The target was a rhodanese-related sulfurtransferase from Cyclobacteriaceae, and the binder was an antibody Fv. The site combined a helical surface, where charged and nonpolar side chains lay side by side, with a neighboring loop. All structures and outcomes here were computed, so each change in binding is a prediction rather than a measurement.

Target sequence: MKNIFNNFSKAILLAFVFTFTLQINNASAQEEVKALTPDKFEKATKKSKKAVILDIRTPEEVADGHIEGAEFADFLGDDFEKEISTLDKKKTYYVYCRSAKRTIPATAKMKEMGFKKVFMLEGGLNNWIESGKSVIKPE

Starting Fv: VH: EVQLVESGPSLVKPSQTLSLTCSVTGDSVTSVYSNWIRKFPGNKLEFMGYISSGGSTYYKPSLKSRISITRDTSKNQYFLQLNSVTAEDTATYYCARPHPFYNTPGGPWHYWGQGTSVTVSS VL: DIQMTQTTSSLSASLGDGITISCRASQDIDVFFNWYQQKPDGTVKLLIYYIKFLASGVPSRFSGSGSGTDYSLTISNLEQEDIATYFCQQAYSLPPTFGGGTKLEIK

Structure prediction before any mutation:
């Protein structure tokens, strides 16, 4: 039909809106944040001390398990923007939530605020766990 | 700053085609989703459809048989055609577009035109 | 289509008051919820997006909250410029849909 794959922002966004779990895929009109598979996310975050894993879930969700080494900023919390504003915007951020829905607006806000390199976890922590990756509990 | 301006007739006769133009300045007409929304008498807003960055269109199903959204990249404009209008199409028509950081097909829309009032009557 | 319901069609309040406008979605729409303001002259602007982000130029006396199906807009310390009609909107699925609007008047 149209060359949706050559203009991935259109195809991806259309498919996303019609299904709840659909393709929050990488790519849009140059401003979309790329989503990484669990394998790529894990590999990228283990190789660099400048990589920051950012868990944007609620404290209750974090208490049930999170990715080791994650920093936290609750997207649904009253102070999300303020907390994000204190972060070093030159670092590379690997952002996740439960199912990759909260990360859409959160990573867009981070890009708007001047963060240079921002990635999200494809399918969120659900996909991370389903892919056999480990979590730890705080304490 | 991104600005959107609607233009077109304020009066259209029943059974005719309503044709509206949205002129875009401060951004490329191809950079984000370009939308048409209308507001009926009595405060009801209705999303009508969009044309995407790559030129794909989506139309609200109830309008699909008589709506067309197109664009002209050289003039940096996009257009609404609504065929076979009736008095029920009397509304204020708006063009609306998102900020590039929030370029998603359903909104939010950060930029709106002022709206153009269209009456359909004989 | 997802139905958005604003049960209050109009409100009357005094300068300096706080008010809350409610909106309910017919299903869970996650974070894909926005508020728009239409001024009496017919102009529309984005007010709040993704539940709680203030659009550019929107004063901090505006705030948004909610989750799942229930959302609200709070305006504290009402000013004359707040006279407008307020519309909620879901951006979860196509077509995006709006609530019926809540008209705010200052008495």
């Amino acid at each position: 039909m149209k060359n949706i794959f050559n203009n991935f922002s259109k195809a991806i966004l259309l498919a996303f809106v019609f299904t709840f779990t659909l393709q929050i895929n990488n790519a849009s009109a140059q401003e979309e944040v790329k989503a990484l598979t669990p394998d790529k996310f894990e590999k990228a975050t283990k190789k660099s001390k400048k990589a920051v894993i950012l868990d944007i879930r609620t404290p209750e969700e974090v208490a049930d398990g999170h990715i080791e080494g994650a920093e936290f900023a609750d997207f649904l919390g009253d102070d999300f923007e303020k907390e994000i504003s204190t972060l070093d915007k030159k670092k590379t951020y690997y952002v996740y939530c439960r199912s990759a829905k909260r990360t859409i607006p959160a990573t867009a806000k981070m890009k708007e605020m001047g963060f240079k390199k921002v990635f999200m976890l494809e399918g969120g922590l659900n996909n991370w766990i389903e892919s056999g990756k480990s979590v730890i509990k705080p304490e | 700053e991104v600005q959107l301006v609607e233009s077109g007739p304020s009066l259209v006769k029943p059974s005719q085609t309503l044709s509206l133009t949205c002129s875009v300045t401060g951004d490329s007409v191809t950079s984000v989703y370009s939308n048409w929304i209308r507001k009926f008498p009595g405060n009801k807003l209705e999303f009508m459809g969009y044309i995407s960055s790559g030129g794909s269109t989506y139309y609200k199903p109830s309008l699909k048989s008589r709506i067309s959204i197109t664009r002209d990249t050289s003039k940096n404009q996009y257009f609404l055609q609504l065929n076979s209008v009736t008095a029920e199409d009397t509304a204020t028509y708006y063009c609306a577009r998102p900020h590039p950081f929030y370029n998603t097909p359903g909104g939010p829309w950060h930029y709106w035109g002022q709206g153009t009032s269209v009456t359909v009557s004989s | 289509d997802i139905q958005m319901t604003q049960t209050t069609s109009s409100l009357s309040a005094s300068l300096g008051d706080g008010i809350t406008i409610s909106c309910r979605a017919s299903q869970d729409i996650d974070v894909f919820f926005n508020w728009y303001q239409q001024k009496p002259d017919g102009t529309v602007k984005l007010l709040i997006y993704y539940i709680k982000f203030l659009a550019s130029g929107v004063p901090s006396r505006f705030s948004g909250s909610g989750s799942g199906t229930d959302y609200s807009l709070t305006i504290s310390n009402l000013e004359q410029e707040d006279i407008a009609t307020y519309f909620c909107q879901q951006a979860y699925s196509l077509p995006p849909t709006f609530g019926g609007g809540t008209k705010l008047e200052i008495k």

Numbering runs sequentially along each chain. Binder residues are marked VH or VL, and unmarked residues belong to the target. Each candidate was built from the parent, the best design up to that point, and compared with it.

In the starting model, CDR-H3 placed VH F101 against K111 and E112, and VH Y102 against A108, K109 and E112. CDR-L1 covered K101, I104 and P105 and reached F75, while CDR-L2 spanned F75, F80, E81, P105 and K109.

The first candidate combined VH P105K in CDR-H3 with VL S93D in CDR-L3. Due to this pair, the predicted interaction was undermined. Neither position held a steady target contact before or after, so the contacts did not explain the loss. The pose shifted, and removing a proline may have loosened CDR-H3, but the two effects could not be separated.

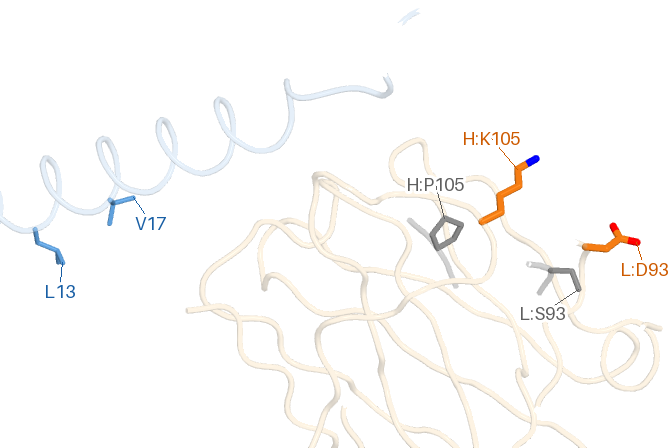
VH P105K and VL S93D with L13 and V17, showing old side chains in gray, new ones in orange and target residues in blue, as in all close-ups. The close-ups each come from a single predicted structure, whose polar contacts are dashed; some don't hold up in repeat predictions, and the text doesn't count them.

VH Y33A in CDR-H1 with VH Y102F in CDR-H3 yielded a binder predicted to grip the target far less firmly than the parent. No reliable pose emerged. VH Y102 had hydrogen-bonded to E112, and phenylalanine keeps the ring but lacks the hydroxyl suited to that partner. VH Y33 had no steady target contact, though losing its ring may have disturbed the surrounding loops.

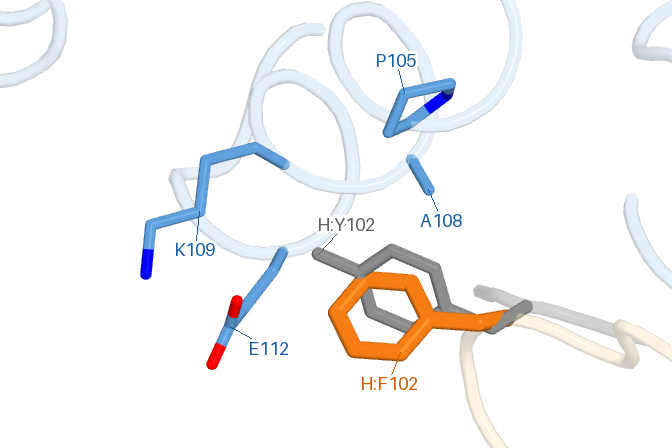
VH Y102F with P105, A108, K109 and E112.

The variant carrying VH S52Y in CDR-H2 and VH Y102K showed much poorer predicted binding. It too could not be placed with confidence. Lysine could in principle pair with E112, but it gave up the ring that lay on A108 and K109 and brought a positive charge toward the latter. The added bulk at VH 52, previously without steady contact, may also have contributed.

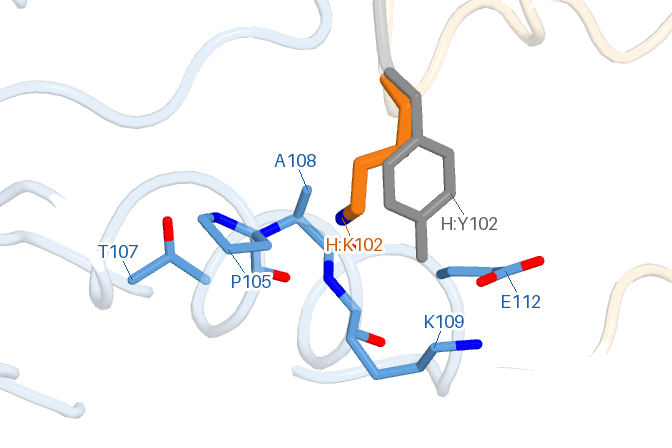
VH Y102K, laid onto the parent's pose, with P105, T107, A108, K109 and E112.

VH G54S, when placed in the parent, left predicted binding about where it was. Neither glycine nor serine engaged the target from this CDR-H2 position. The pose moved and VL F32 lost its packing on I104, with no clear net cost. The substitution was not kept.

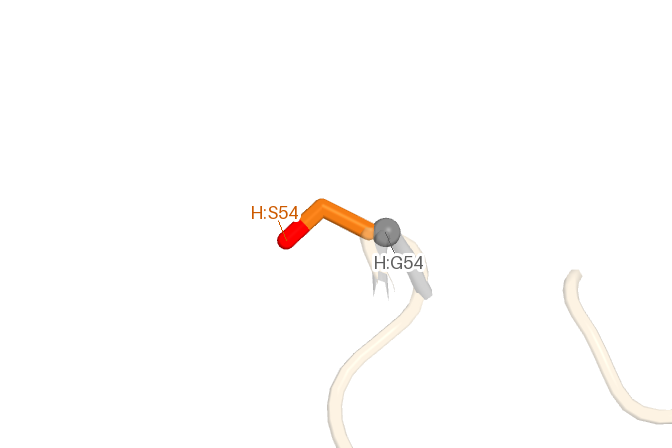
VH G54S, with the parent laid onto the new pose and no target residue near enough to draw.

Next came VH G54A with VL Y50R in CDR-L2, and the predicted interaction was severely undermined. The model found no dependable pose. VL Y50 had rested on P105, a favorable pairing of an aromatic face with a proline ring, whereas arginine brought positive charge to a lysine-rich helix. Since VH 54 had tolerated serine, the light-chain substitution was the likelier cause.

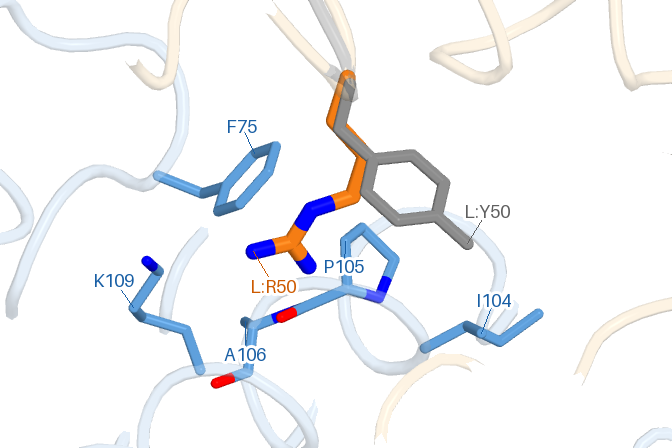
VL Y50R, laid onto the parent's pose, with F75, I104, P105, A106 and K109.

VH S31N in CDR-H1 with VH T104S in CDR-H3 yielded a binder expected to grip the target more firmly. Neither original residue had a steady contact; afterward, VH N31 grazed S28 and VH S104 remained free. In the shifted pose, VL F53 gained packing on P105, so the benefit may have come from better seating on the helix. Both substitutions entered the new parent.

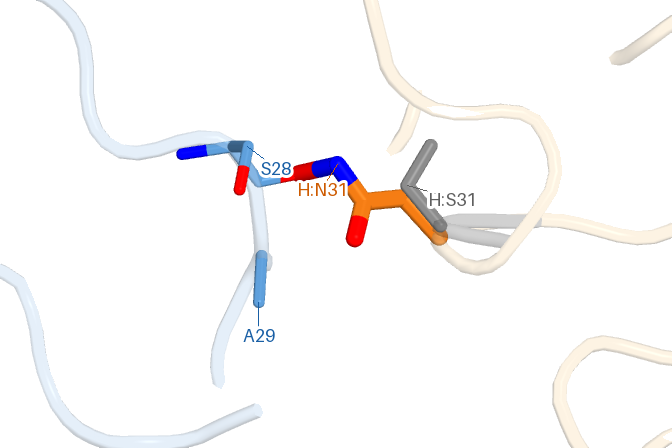
VH S31N with S28 and A29, the previous parent laid onto the new pose.

The VH F101I variant showed poorer predicted binding. Phenylalanine had lain against K111 and E112, while isoleucine kept E112 but traded K111 for A108 as the pose moved. Lysine and glutamate have nonpolar stems beneath their charged tips, and a broad ring probably covered these better than a shorter, branched side chain.

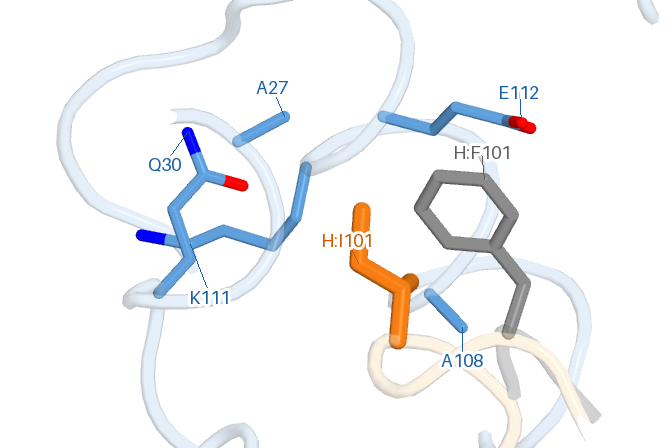
VH F101I with A27, Q30, A108, K111 and E112.

VL A91Q in CDR-L3, when placed in the parent, favorably shifted predicted binding. Neither alanine nor glutamine made steady contact with the target, but the pose adjusted and VH Y102 gained a hydrogen bond to K109. Glutamine may therefore have acted indirectly, by altering how the loops sat together. This candidate became the parent.

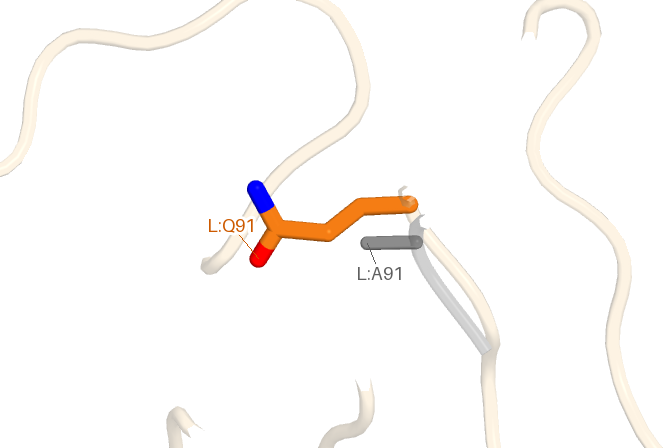
VL A91Q, with no target residue near enough to draw.

With VH G106N in CDR-H3, the predicted interaction was essentially undisturbed. The pose shifted, but the position had no lasting target contact with either residue. The loop apparently had room for a side chain that gained it nothing, and the parent was retained.

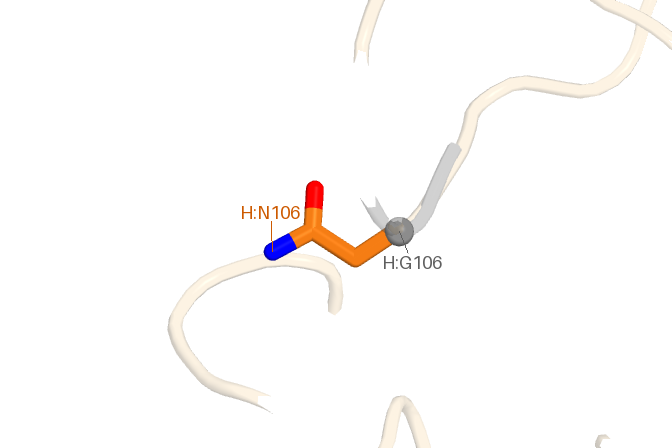
VH G106N, with no target residue in drawing range.

Pairing VH G106N with VL I29V in CDR-L1 yielded a binder predicted to grip about as firmly as the parent. Both positions stayed without steady contacts. The pose moved and VH N31 formed a hydrogen bond to S28, but this peripheral bond brought no evident advantage. Neither substitution was carried forward.

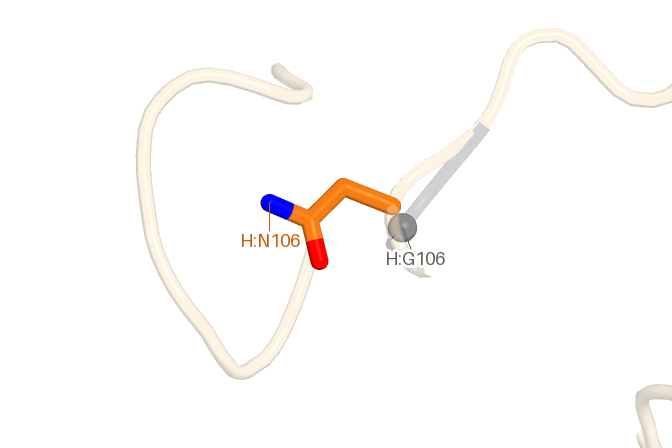
VH G106N, with the parent laid onto the new pose and no target residue in drawing range.

The variant with VH Y102L and VL Y50G showed poorer predicted binding. Leucine packed on I104 and A108, giving up the tyrosine's packing and hydrogen bonds at K109 and E112. Glycine only brushed F75 and P105, where a ring had covered the proline. The rearranged interface gained contacts, including VL Y49 on P105 and a hydrogen bond from VH N103 to E32, but these apparently could not make up for the missing tyrosines.

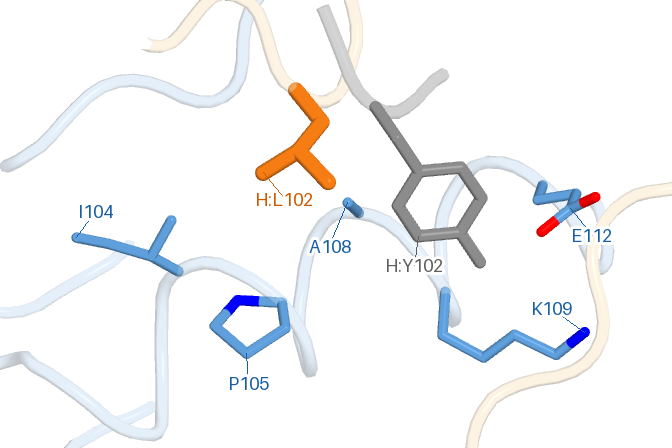
VH Y102L with I104, P105, A108, K109 and E112.

The framework substitution VL Y49N, when placed in the parent, unfavorably shifted predicted binding. The tyrosine had only lightly touched K109 and E112 in that parent, and the shorter asparagine made no steady contact. As the pose moved, VH Y102 lost both its packing on K109 and its hydrogen bond there, while VH P100 picked up E31. VL Y49 may thus have mattered mostly as a support for the contacts around it.

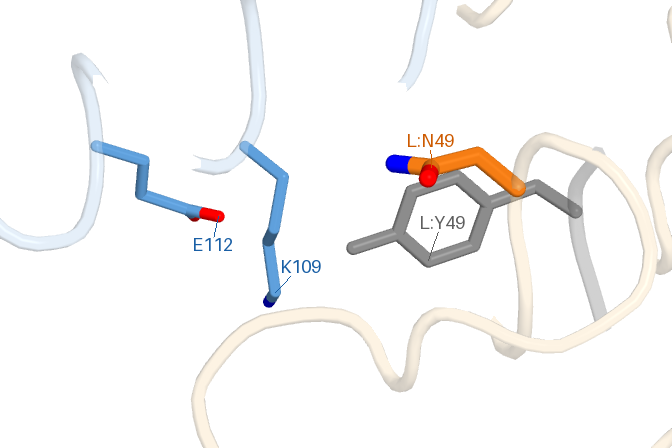
VL Y49N with K109 and E112.

Due to VL F32Y in CDR-L1, the predicted interaction was undermined. Phenylalanine had packed on K101 and I104. Tyrosine kept K101 and hydrogen-bonded to its backbone, but left I104, and VL V31 slipped off P105. Satisfying the hydroxyl may have pulled the loop out of position. Losing I104 alone had been tolerated with VH G54S, which pointed to the wider displacement as the cost.

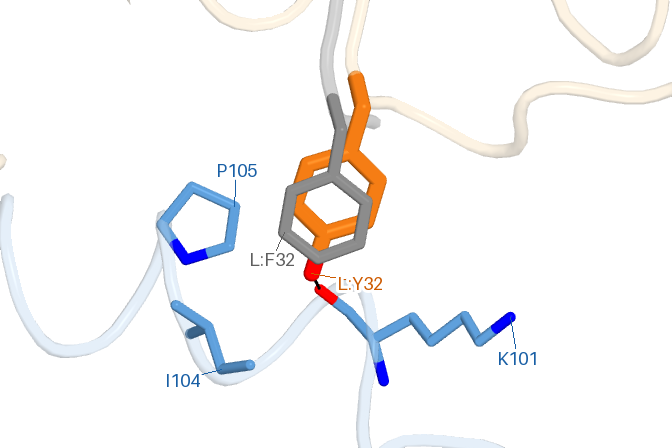
VL F32Y with K101, I104 and P105.

VL K52V in CDR-L2 with VL Y92E in CDR-L3 yielded a binder predicted to grip the target more firmly. Lysine had hydrogen-bonded to the backbone of F75 and G77, whereas valine packed on F75. VL 92 made only glancing contact with K101 before and after, and VL F53 lost E81 as the pose shifted. Nonpolar packing on F75 may have helped, as may a more negative binder facing a lysine-rich helix, but neither substitution was tested alone. Both passed into the new parent.

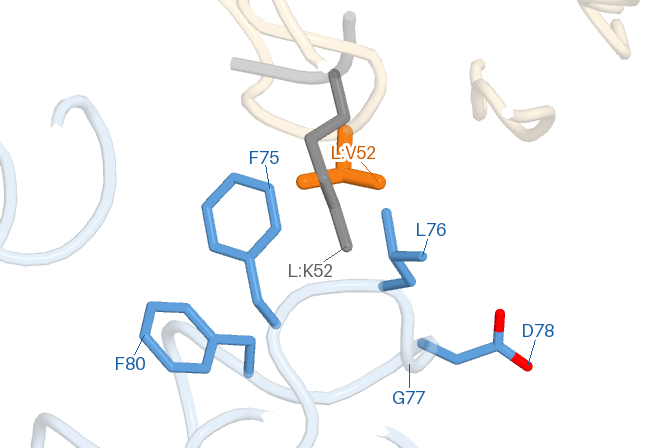
VL K52V with F75, L76, G77, D78 and F80.

The variant combining VL F32G and VL Y50W showed far poorer predicted binding. Glycine abandoned the packing on K101 and I104, while tryptophan still lay on P105 as tyrosine had. In the altered pose, VL V31 moved from P105 to K101, and VH Y102 lost its hydrogen bond to K109. Removing the VL F32 ring was a plausible cause, though the bulkier tryptophan could also have displaced its neighbors.

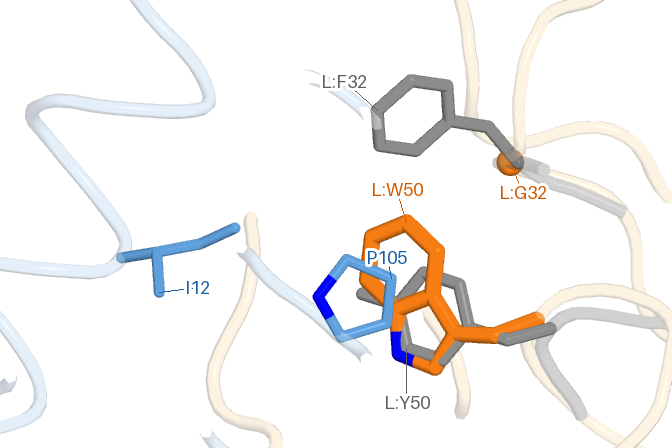
VL Y50W and VL F32G with I12 and P105, the parent laid onto the new pose.

VH H99M in CDR-H3 and VL V31I in CDR-L1, when placed in the parent, unfavorably shifted predicted binding. Methionine packed on E112, which histidine had only grazed, and isoleucine kept the valine's contacts with F75, R102 and P105. VL D30 gained a salt bridge with K101, VH Y102 bonded to the K109 backbone, and VL F53 regained E81. These richer contacts did not account for the decline, and the parent stood.

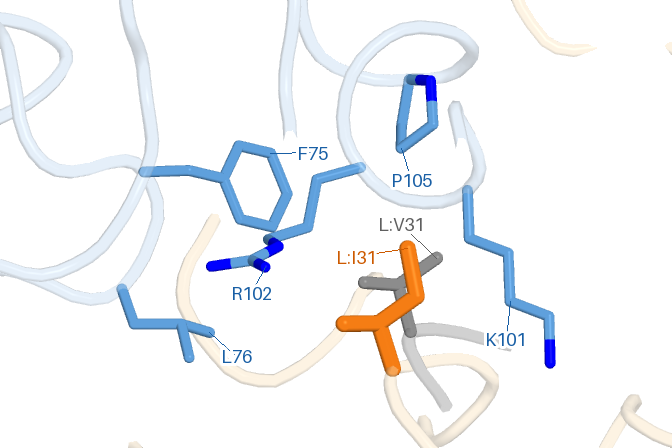
VL V31I with F75, L76, K101, R102 and P105.

The best design carried VH S31N and T104S with VL K52V, A91Q and Y92E. It was predicted to bind far better than the starting Fv, and its interface was modelled with confidence.

Final Fv: VH: EVQLVESGPSLVKPSQTLSLTCSVTGDSVTNVYSNWIRKFPGNKLEFMGYISSGGSTYYKPSLKSRISITRDTSKNQYFLQLNSVTAEDTATYYCARPHPFYNSPGGPWHYWGQGTSVTVSS VL: DIQMTQTTSSLSASLGDGITISCRASQDIDVFFNWYQQKPDGTVKLLIYYIVFLASGVPSRFSGSGSGTDYSLTISNLEQEDIATYFCQQQESLPPTFGGGTKLEIK

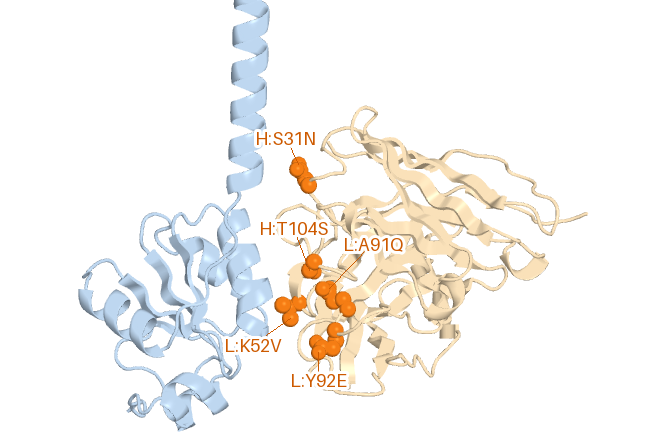
The final complex, with the target in pale blue, the binder in pale orange and side chains that differ from the start as orange spheres.

Against this target, the predictions favored aromatic side chains along the helix from K101 to E112: phenylalanine at VH 101 over K111 and E112, phenylalanine at VL 32 over K101 and I104, and tyrosine at VL 49 beside K109. They also favored keeping VH Y102, which both packed on and hydrogen-bonded to K109 and E112, and VL Y50 on P105, although these were only ever replaced alongside another substitution. Around F75, the best model used compact valines at VL 31 and VL 52, with VL F53 bridging to F80, P105 and K109. Near K101 it had acidic residues at VL 30 and VL 92, and glutamine at VL 91 seemed to help indirectly.

The predictions disfavored replacing the interface rings with smaller side chains, adding a hydroxyl at VL 32, and candidates that put positive charge near the lysine-rich helix. An extra hydrogen bond or salt bridge was no guarantee of a predicted gain, and the favored substitutions all left the aromatic core in place.